# Reading a binding site through edits: a minibinder against YhhX

Our target is YhhX, a putative bacterial oxidoreductase, and the sequence here may be just one domain of it. The site is a largely hydrophobic surface of strands and helices, with charged side chains around it.

Target sequence: MLTIAYIGNGKSANRYHLPFSLKLKDKIKVKTIYSRTKTTAWKRIEGVHYTTDINDIYNDPEIQLVVVSTPSSLHFQIGKAVLEHGKNALIEKPFTETYQEAKELFDLAKSKGLLVQCYQNRRYNSDF

Starting binder, a helical chain of 64 residues: MEEEFAKLLNKAAASGDVDKFNRVYDEIARKLREMAKSEEEMDDALLRVIIRAVELFAEEKKNQ

In silico complex, binder last:
Amino acid sequence: MLTIAYIGNGKSANRYHLPFSLKLKDKIKVKTIYSRTKTTAWKRIEGVHYTTDINDIYNDPEIQLVVVSTPSSLHFQIGKAVLEHGKNALIEKPFTETYQEAKELFDLAKSKGLLVQCYQNRRYNSDF
Amino acid sequence: MEEEFAKLLNKAAASGDVDKFNRVYDEIARKLREMAKSEEEMDDALLRVIIRAVELFAEEKKNQ
Repeated sequence: MLTIAYIGNGKSANRYHLPFSLKLKDKIKVKTIYSRTKTTAWKRIEGVHYTTDINDIYNDPEIQLVVVSTPSSLHFQIGKAVLEHGKNALIEKPFTETYQEAKELFDLAKSKGLLVQCYQNRRYNSDF
Repeated sequence: MEEEFAKLLNKAAASGDVDKFNRVYDEIARKLREMAKSEEEMDDALLRVIIRAVELFAEEKKNQ
């Protein structure tokens, strides 16, 4: 069982990641969803903790993987913070804005014995 | 095959080599797209590989 949290509660999280995670309940537990501001735009999922306090993710030792589902301009700084707090990171496409940022994230993950992975969703071809 | 792709992806990520990671990632995605019958099936297959990669990585850390 892989316990995961989301940083981001927008369209990508609610339309693509969460439906997939619900298909895999025997492998994945979605514990916490963080968003910068409270929203009622999306249906809340039973058993999931919704928060505007990022430390609910960083300070929770059960959370093994953090999915970074924010605007892409924030991917590097949030991905870096996730790794710095000892969590594996899965970052939505585009991974980072620059090659050097990508290198820095991979180097940081390696130095801490953590994993950083990219999620490349081809849904631009299938969206709308 | 999901497990095999997951191991390849983890090895590439662990190398710290961005170009190698990109090449391995793109090749896995290409092979999954060749087998997929729909965009949804492609997306599901890719996510399954990534989740499996994280599972394998986490399991290896527990066994240290």

Every structure and every change in binding that follows is predicted, and none is measured. We compare each mutant with the working design, the best one so far. Edited residues always belong to the binder, and the partners they touch to the target.

## 1. L9M, L47Y, A53M

Leu47, in the third helix, rests on target Phe20 and Tyr119. Leu9 grazes Gln117, and Ala53 grazes Leu115 and Gln117.

This mutant is predicted to weaken binding, so we keep the start. Tyr47 adds hydrogen bonds to Tyr6 and Ser21, and Met53 packs against Gln117, but binder Asn10 loses its bond to Gln117. Extra contacts alone evidently guarantee little.

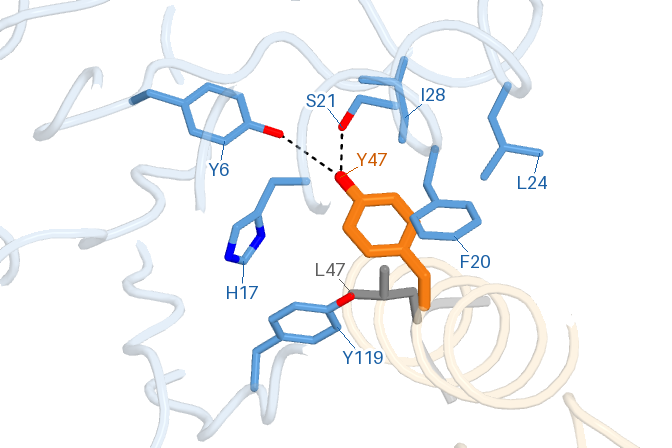
L47Y near target Phe20 and Tyr119, with the old side chain gray, the new one orange and target residues blue. In every panel, a dashed line is a polar contact in that particular model; only those that persist from model to model count as bonds in the text.

## 2. V18Y, E41D, V54T

Val18, in the second helix, lies against target Tyr99, Ala102, Lys103 and Phe106. Val54 touches Leu2, Leu65 and Leu115, while Glu41 has no lasting partner.

The combination is computed to be strongly favorable and becomes the working design. Tyr18 extends to Phe95, and Thr54 hydrogen-bonds to Gln117 while staying on Leu2 and Leu65. Fuller aromatic packing and a well-placed hydroxyl may both contribute.

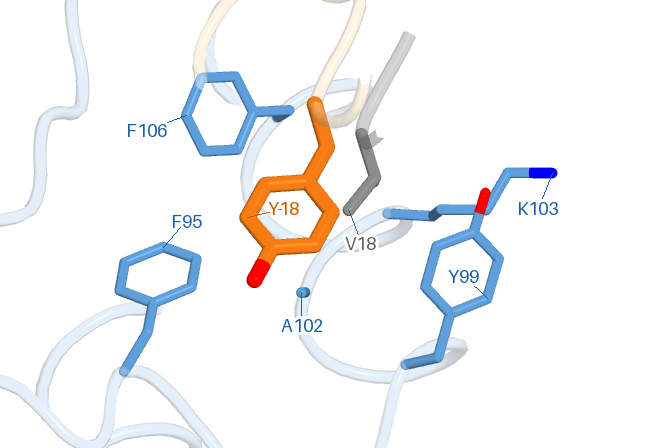
V18Y among target Phe95, Tyr99 and Phe106.

## 3. G16I, E39T, D43L

Loop residue Gly16 brushes target Phe106, Asp107 and Lys110. Glu39 touches Ser126, and Asp43 lies on Asn121 and hydrogen-bonds to the backbone of Arg122 and Arg123.

These edits are predicted to be very harmful, and we drop them. No reliable pose emerges. Perhaps the turn needs glycine's flexibility.

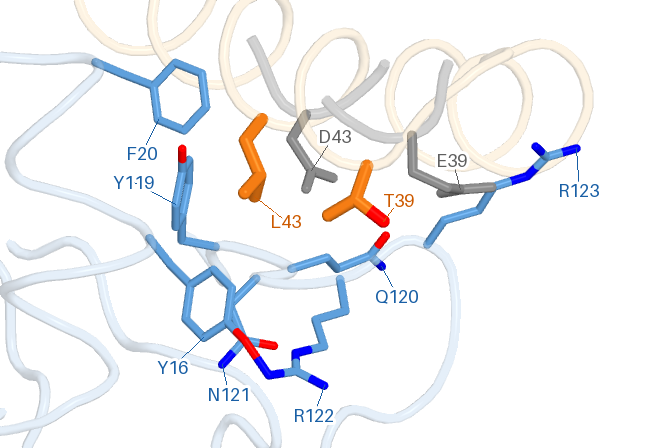
D43L and E39T, with target Asn121, Arg122 and Arg123.

## 4. G16T, E40D, I51Y

Gly16 again skims the target near Phe106. Glu40 forms salt bridges with Lys23 and Arg123, and Ile51 sits on Leu2 and Ile28.

Binding is predicted to weaken sharply, and the working design stays. The complex cannot be confidently modelled. Losing the glycine is again a suspect, though Tyr51 could also be too bulky.

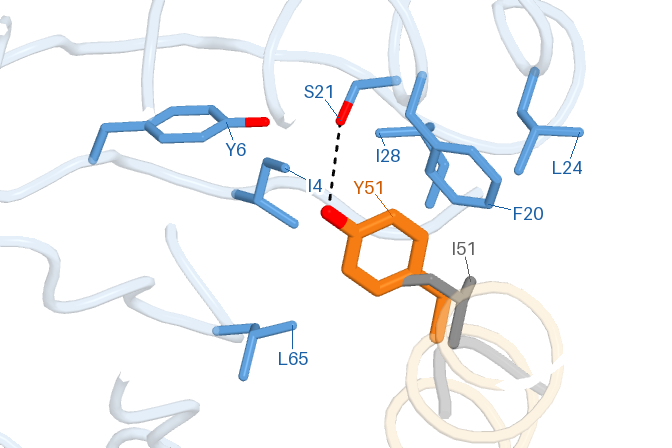
I51Y near target Phe20, Leu24 and Ile28.

## 5. A13I, S15P, Y18F

In the first helix, Ala13 rests on target Leu115 and Ser15 grazes Lys110. Tyr18 fills the patch around Tyr99.

We discard this mutant, which is computed to be strongly unfavorable. Phe18 keeps most of its partners and Ile13 adds Gln117, but binder Glu40 loses Lys23. Proline may distort the helix end, or isoleucine may crowd the interface.

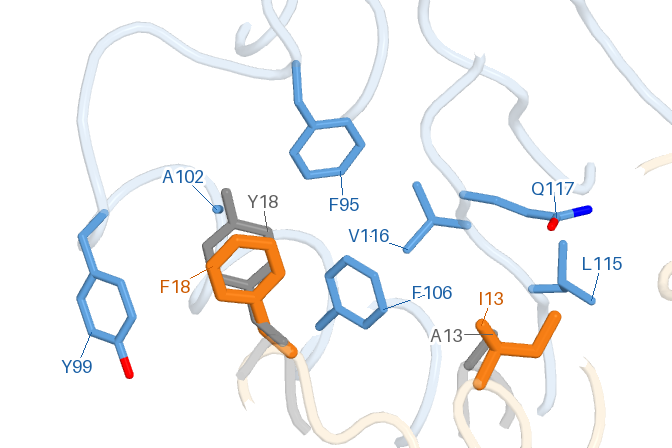
Y18F and A13I, with target Tyr99, Phe106 and Leu115.

## 6. F21L, R33W, E39S

Phe21 lies across target Phe106, Gln117 and Cys118. Arg33 sits near the like-charged Arg122, and Glu39 touches Ser126.

The prediction is much weaker binding, so nothing carries forward. Without a trustworthy pose, we can only guess that the ring at 21 or the glutamate at 39 matters.

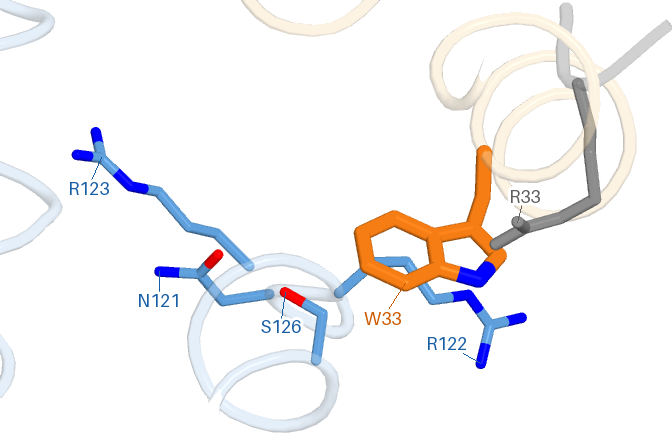
R33W laid onto the earlier design's pose, near target Arg122 and Ser126.

## 7. N22E, L47M, A58L

Asn22 only brushes target Cys118, as Ala58 does Gln64. Leu47 lies on Phe20 and Tyr119.

Together these are predicted to strengthen binding, giving a new working design. Met47 also reaches His17, Leu58 settles on Gln64, and Glu22 has no stable partner here. Flexible methionine may fit well between the target's rings.

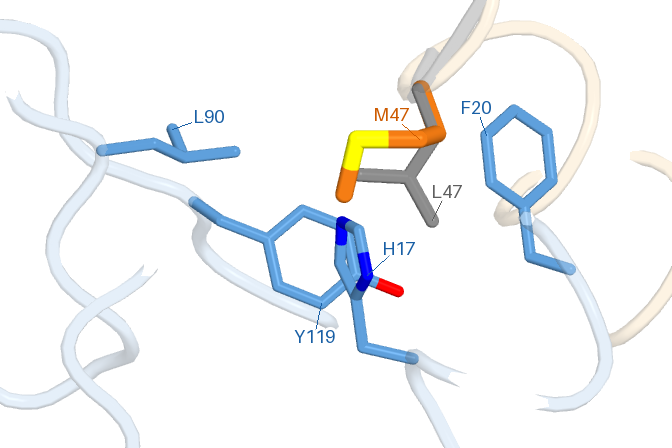
L47M among target His17, Phe20 and Tyr119.

## 8. A13E, R52H, A53L

Ala13 sits on target Leu115, Ala53 grazes Leu115 and Gln117, and Arg52 skims Lys27.

The set is predicted to be very harmful and is left behind. No dependable pose is found. Both alanines may occupy spaces too tight for larger side chains.

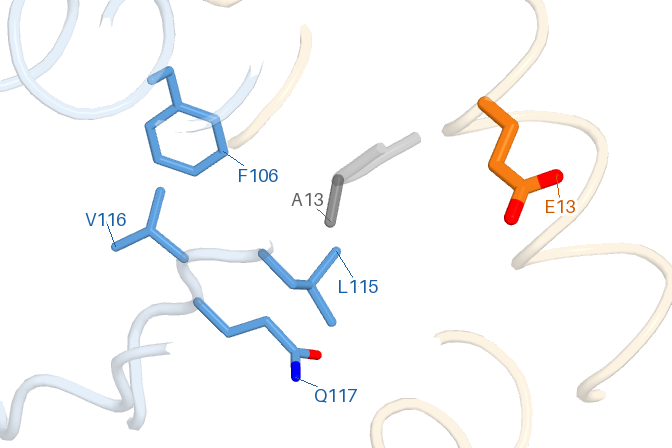
A13E laid onto the earlier design's pose, near target Leu115 and Gln117.

## 9. A13V, M47L, E55Q

Ala13 touches target Leu115, Met47 spans His17, Phe20 and Tyr119, and Glu55 pairs with Lys27.

This mutant is computed to be unfavorable, so we pass it over. Val13 adds Gln117, Gln55 gives up the salt bridge, and Leu47 trades His17 and Tyr119 for Leu24. That fits a preference for methionine at 47, without isolating it.

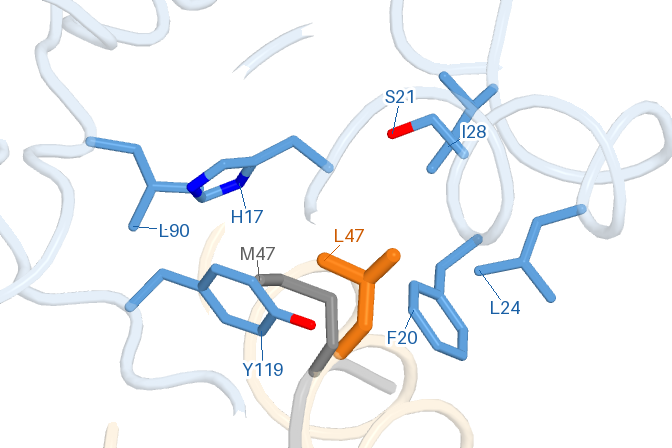
M47L with target His17, Phe20, Leu24 and Tyr119.

## 10. N10D, D17E, D26P, A29M

Asn10 grazes target Leu115, and Asp17 grazes Phe106. Asp26 and Ala29 have no regular partners.

Predicted binding weakens greatly, and the edits go no further. Met29 gains Gln120, but binder Asp44 loses its salt bridge to Lys23. Proline in the middle of the second helix probably disturbs the scaffold.

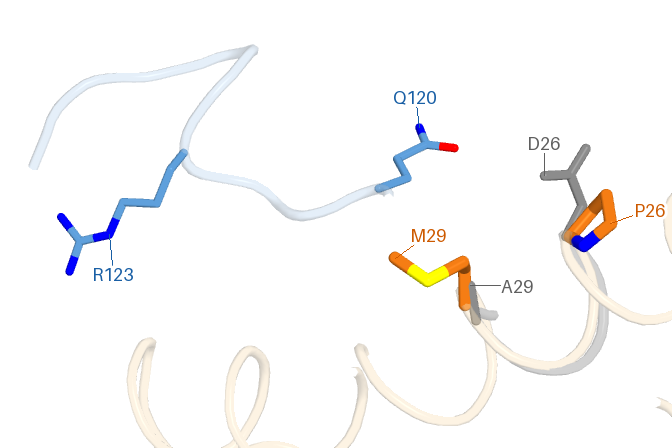
D26P and A29M near target Gln120 and Arg123.

## 11. M1P, N10K, M42Y, F57H

Met1 and Met42 make no consistent contact, and Asn10 brushes target Leu115. Phe57 covers Gly113, Leu114 and Leu115.

These edits are predicted to be helpful, and this becomes the working design. His57 stays on the leucines and hydrogen-bonds to the Gly113 backbone, a bond that binder Lys61 gives up. A polar ring may suit this loop edge. The other new residues make little or no contact, while binder Asp43 gains a salt bridge to Arg122.

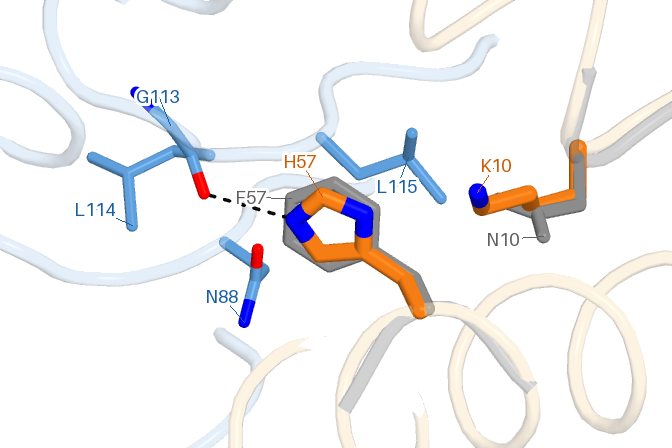
F57H and N10K beside target Gly113, Leu114 and Leu115.

## 12. F5L, F21Y, E22N, D43E

Phe5 has no lasting partner, and Phe21 lies on target Phe106, Gln117 and Cys118. Glu22 now pairs with Lys93, and Asp43 with Arg122.

Predicted binding is essentially unchanged, so the working design stands. Tyr21 hydrogen-bonds to the Cys118 backbone, while both salt bridges disappear. Either they matter little, or gains offset losses.

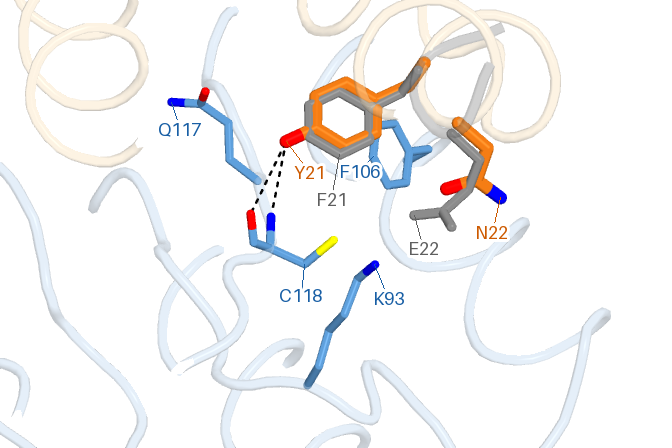
F21Y and E22N, with target Lys93, Phe106 and Cys118.

## 13. D43F, I50F, E55T

Asp43 pairs with target Arg122, and Glu55 with Lys27. Ile50 rests on Leu90 and Tyr119, its backbone bonded to Gln117.

The mutant is computed to be neutral and is not adopted. Phe43 finds Tyr16, His17 and Tyr119, and Phe50 adds Cys118. New packing may compensate for the lost polar contacts.

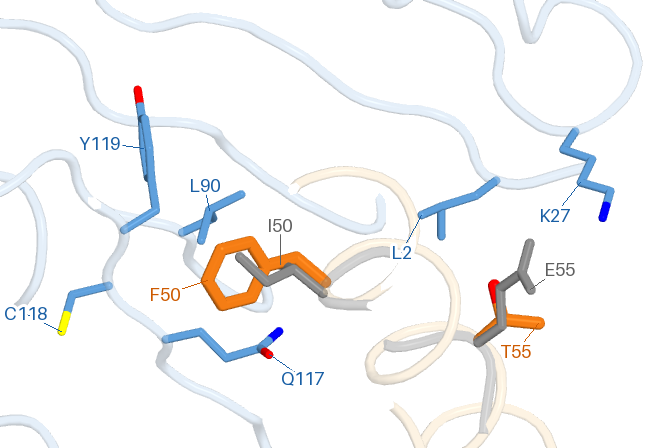
I50F and E55T, with target Lys27, Leu90 and Tyr119.

## 14. D43E, I50L, I51T

Asp43 again starts on target Arg122, and Ile50 on Leu90 and Tyr119. Ile51 touches Leu2, Phe20 and Ile28.

The edits are predicted to be harmless but bring no gain, so none is kept. Leu50 preserves its contacts, Glu43 loses the salt bridge, and Thr51 retains only Ile28. Position 51 apparently tolerates some shrinking.

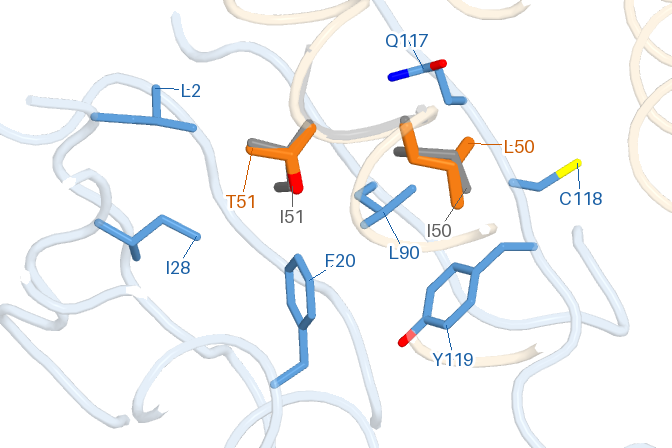
I50L and I51T near target Ile28, Leu90 and Tyr119.

## 15. E22A, D43E, L58V

Glu22 and Asp43 form salt bridges with target Lys93 and Arg122, and Leu58 leans on Gln64.

Again predicted binding holds level, and so we keep the working design. Both bridges vanish and Val58 only skims Gln64, which suggests these peripheral contacts are dispensable.

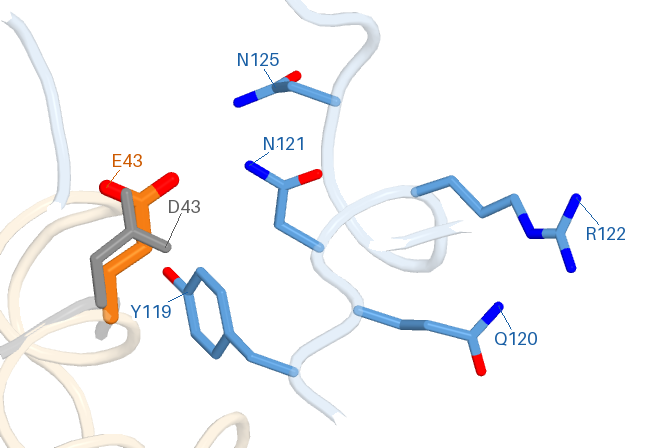
D43E near target Tyr119, Asn121 and Arg122.

## 16. Y18L, R33M, Y42F, E55D

Tyr18 lies on target Phe95, Tyr99, Ala102 and Phe106. Arg33 and Tyr42 graze Asn125, and Glu55 pairs with Lys27.

The computed effect is negligible, and we retain the working design. Leu18 loses Phe95 and Asp55 loses Lys27, but Met33 and Phe42 both reach Tyr124, possibly making up the difference.

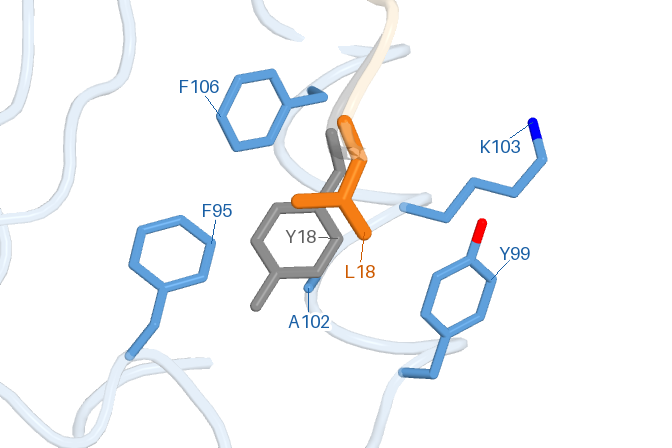
Y18L among target Phe95, Tyr99 and Phe106.

## 17. A13Y, Y18M, L58Y

Ala13 rests on target Leu115, Tyr18 on the patch around Tyr99, and Leu58 on Gln64.

This mutant is computed to be strongly unfavorable and is set aside. Tyr13 makes extensive contacts, including backbone bonds to Leu114 and Val116, but binder Phe21 loses Gln117 and Cys118. Met18 misses Phe95, and Tyr58 stays on Gln64. The large ring at 13 may push its neighbors out of place.

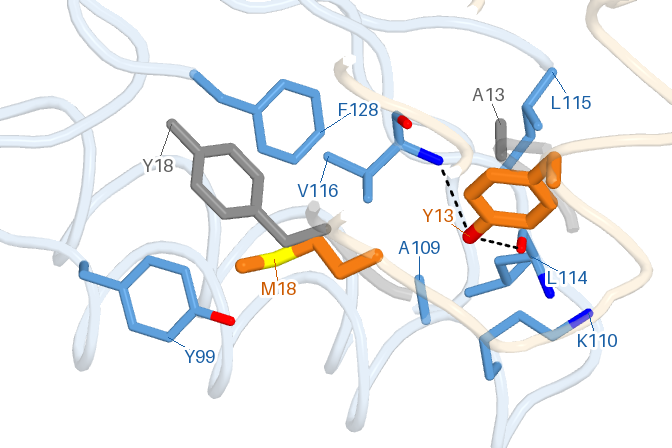
Y18M and A13Y, with target Tyr99, Lys110 and Leu115.

## What the target asks for

The best design overall is mutant 11, which carries the edits of mutants 2 and 7 as well. It is predicted to bind far more strongly than the start, with a confidently modelled interface.

Final sequence: PEEEFAKLLKKAAASGDYDKFERVYDEIARKLREMAKSEEDYDDALMRVIIRATELHLEEKKNQ

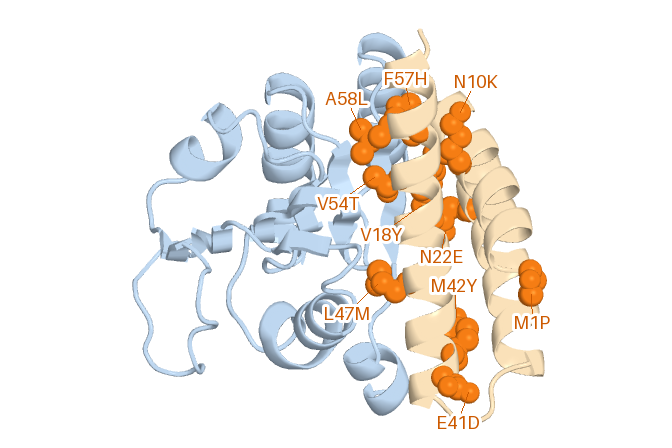
The final complex, with the target pale blue, the binder pale orange and side chains that differ from the start as orange spheres.

Because edits came in groups, individual preferences remain inferences. On the binder's second helix, the predictions favor tyrosine at 18, against target Phe95, Tyr99 and Phe106, although leucine passes in one combination. They also favor an aromatic ring at 21.

On the third helix, they favor methionine at 47 between target His17, Phe20 and Tyr119, a hydrophobic residue at 50, and a modest side chain at 51. Threonine at 54 and histidine at 57 combine packing with hydrogen bonds to target Gln117 and Gly113.

The salt bridges from binder positions 22, 43 and 55 look negotiable. What the predictions discourage is enlarging binder Ala13 or Ala53, replacing Gly16 or Glu39, and putting proline into the helices.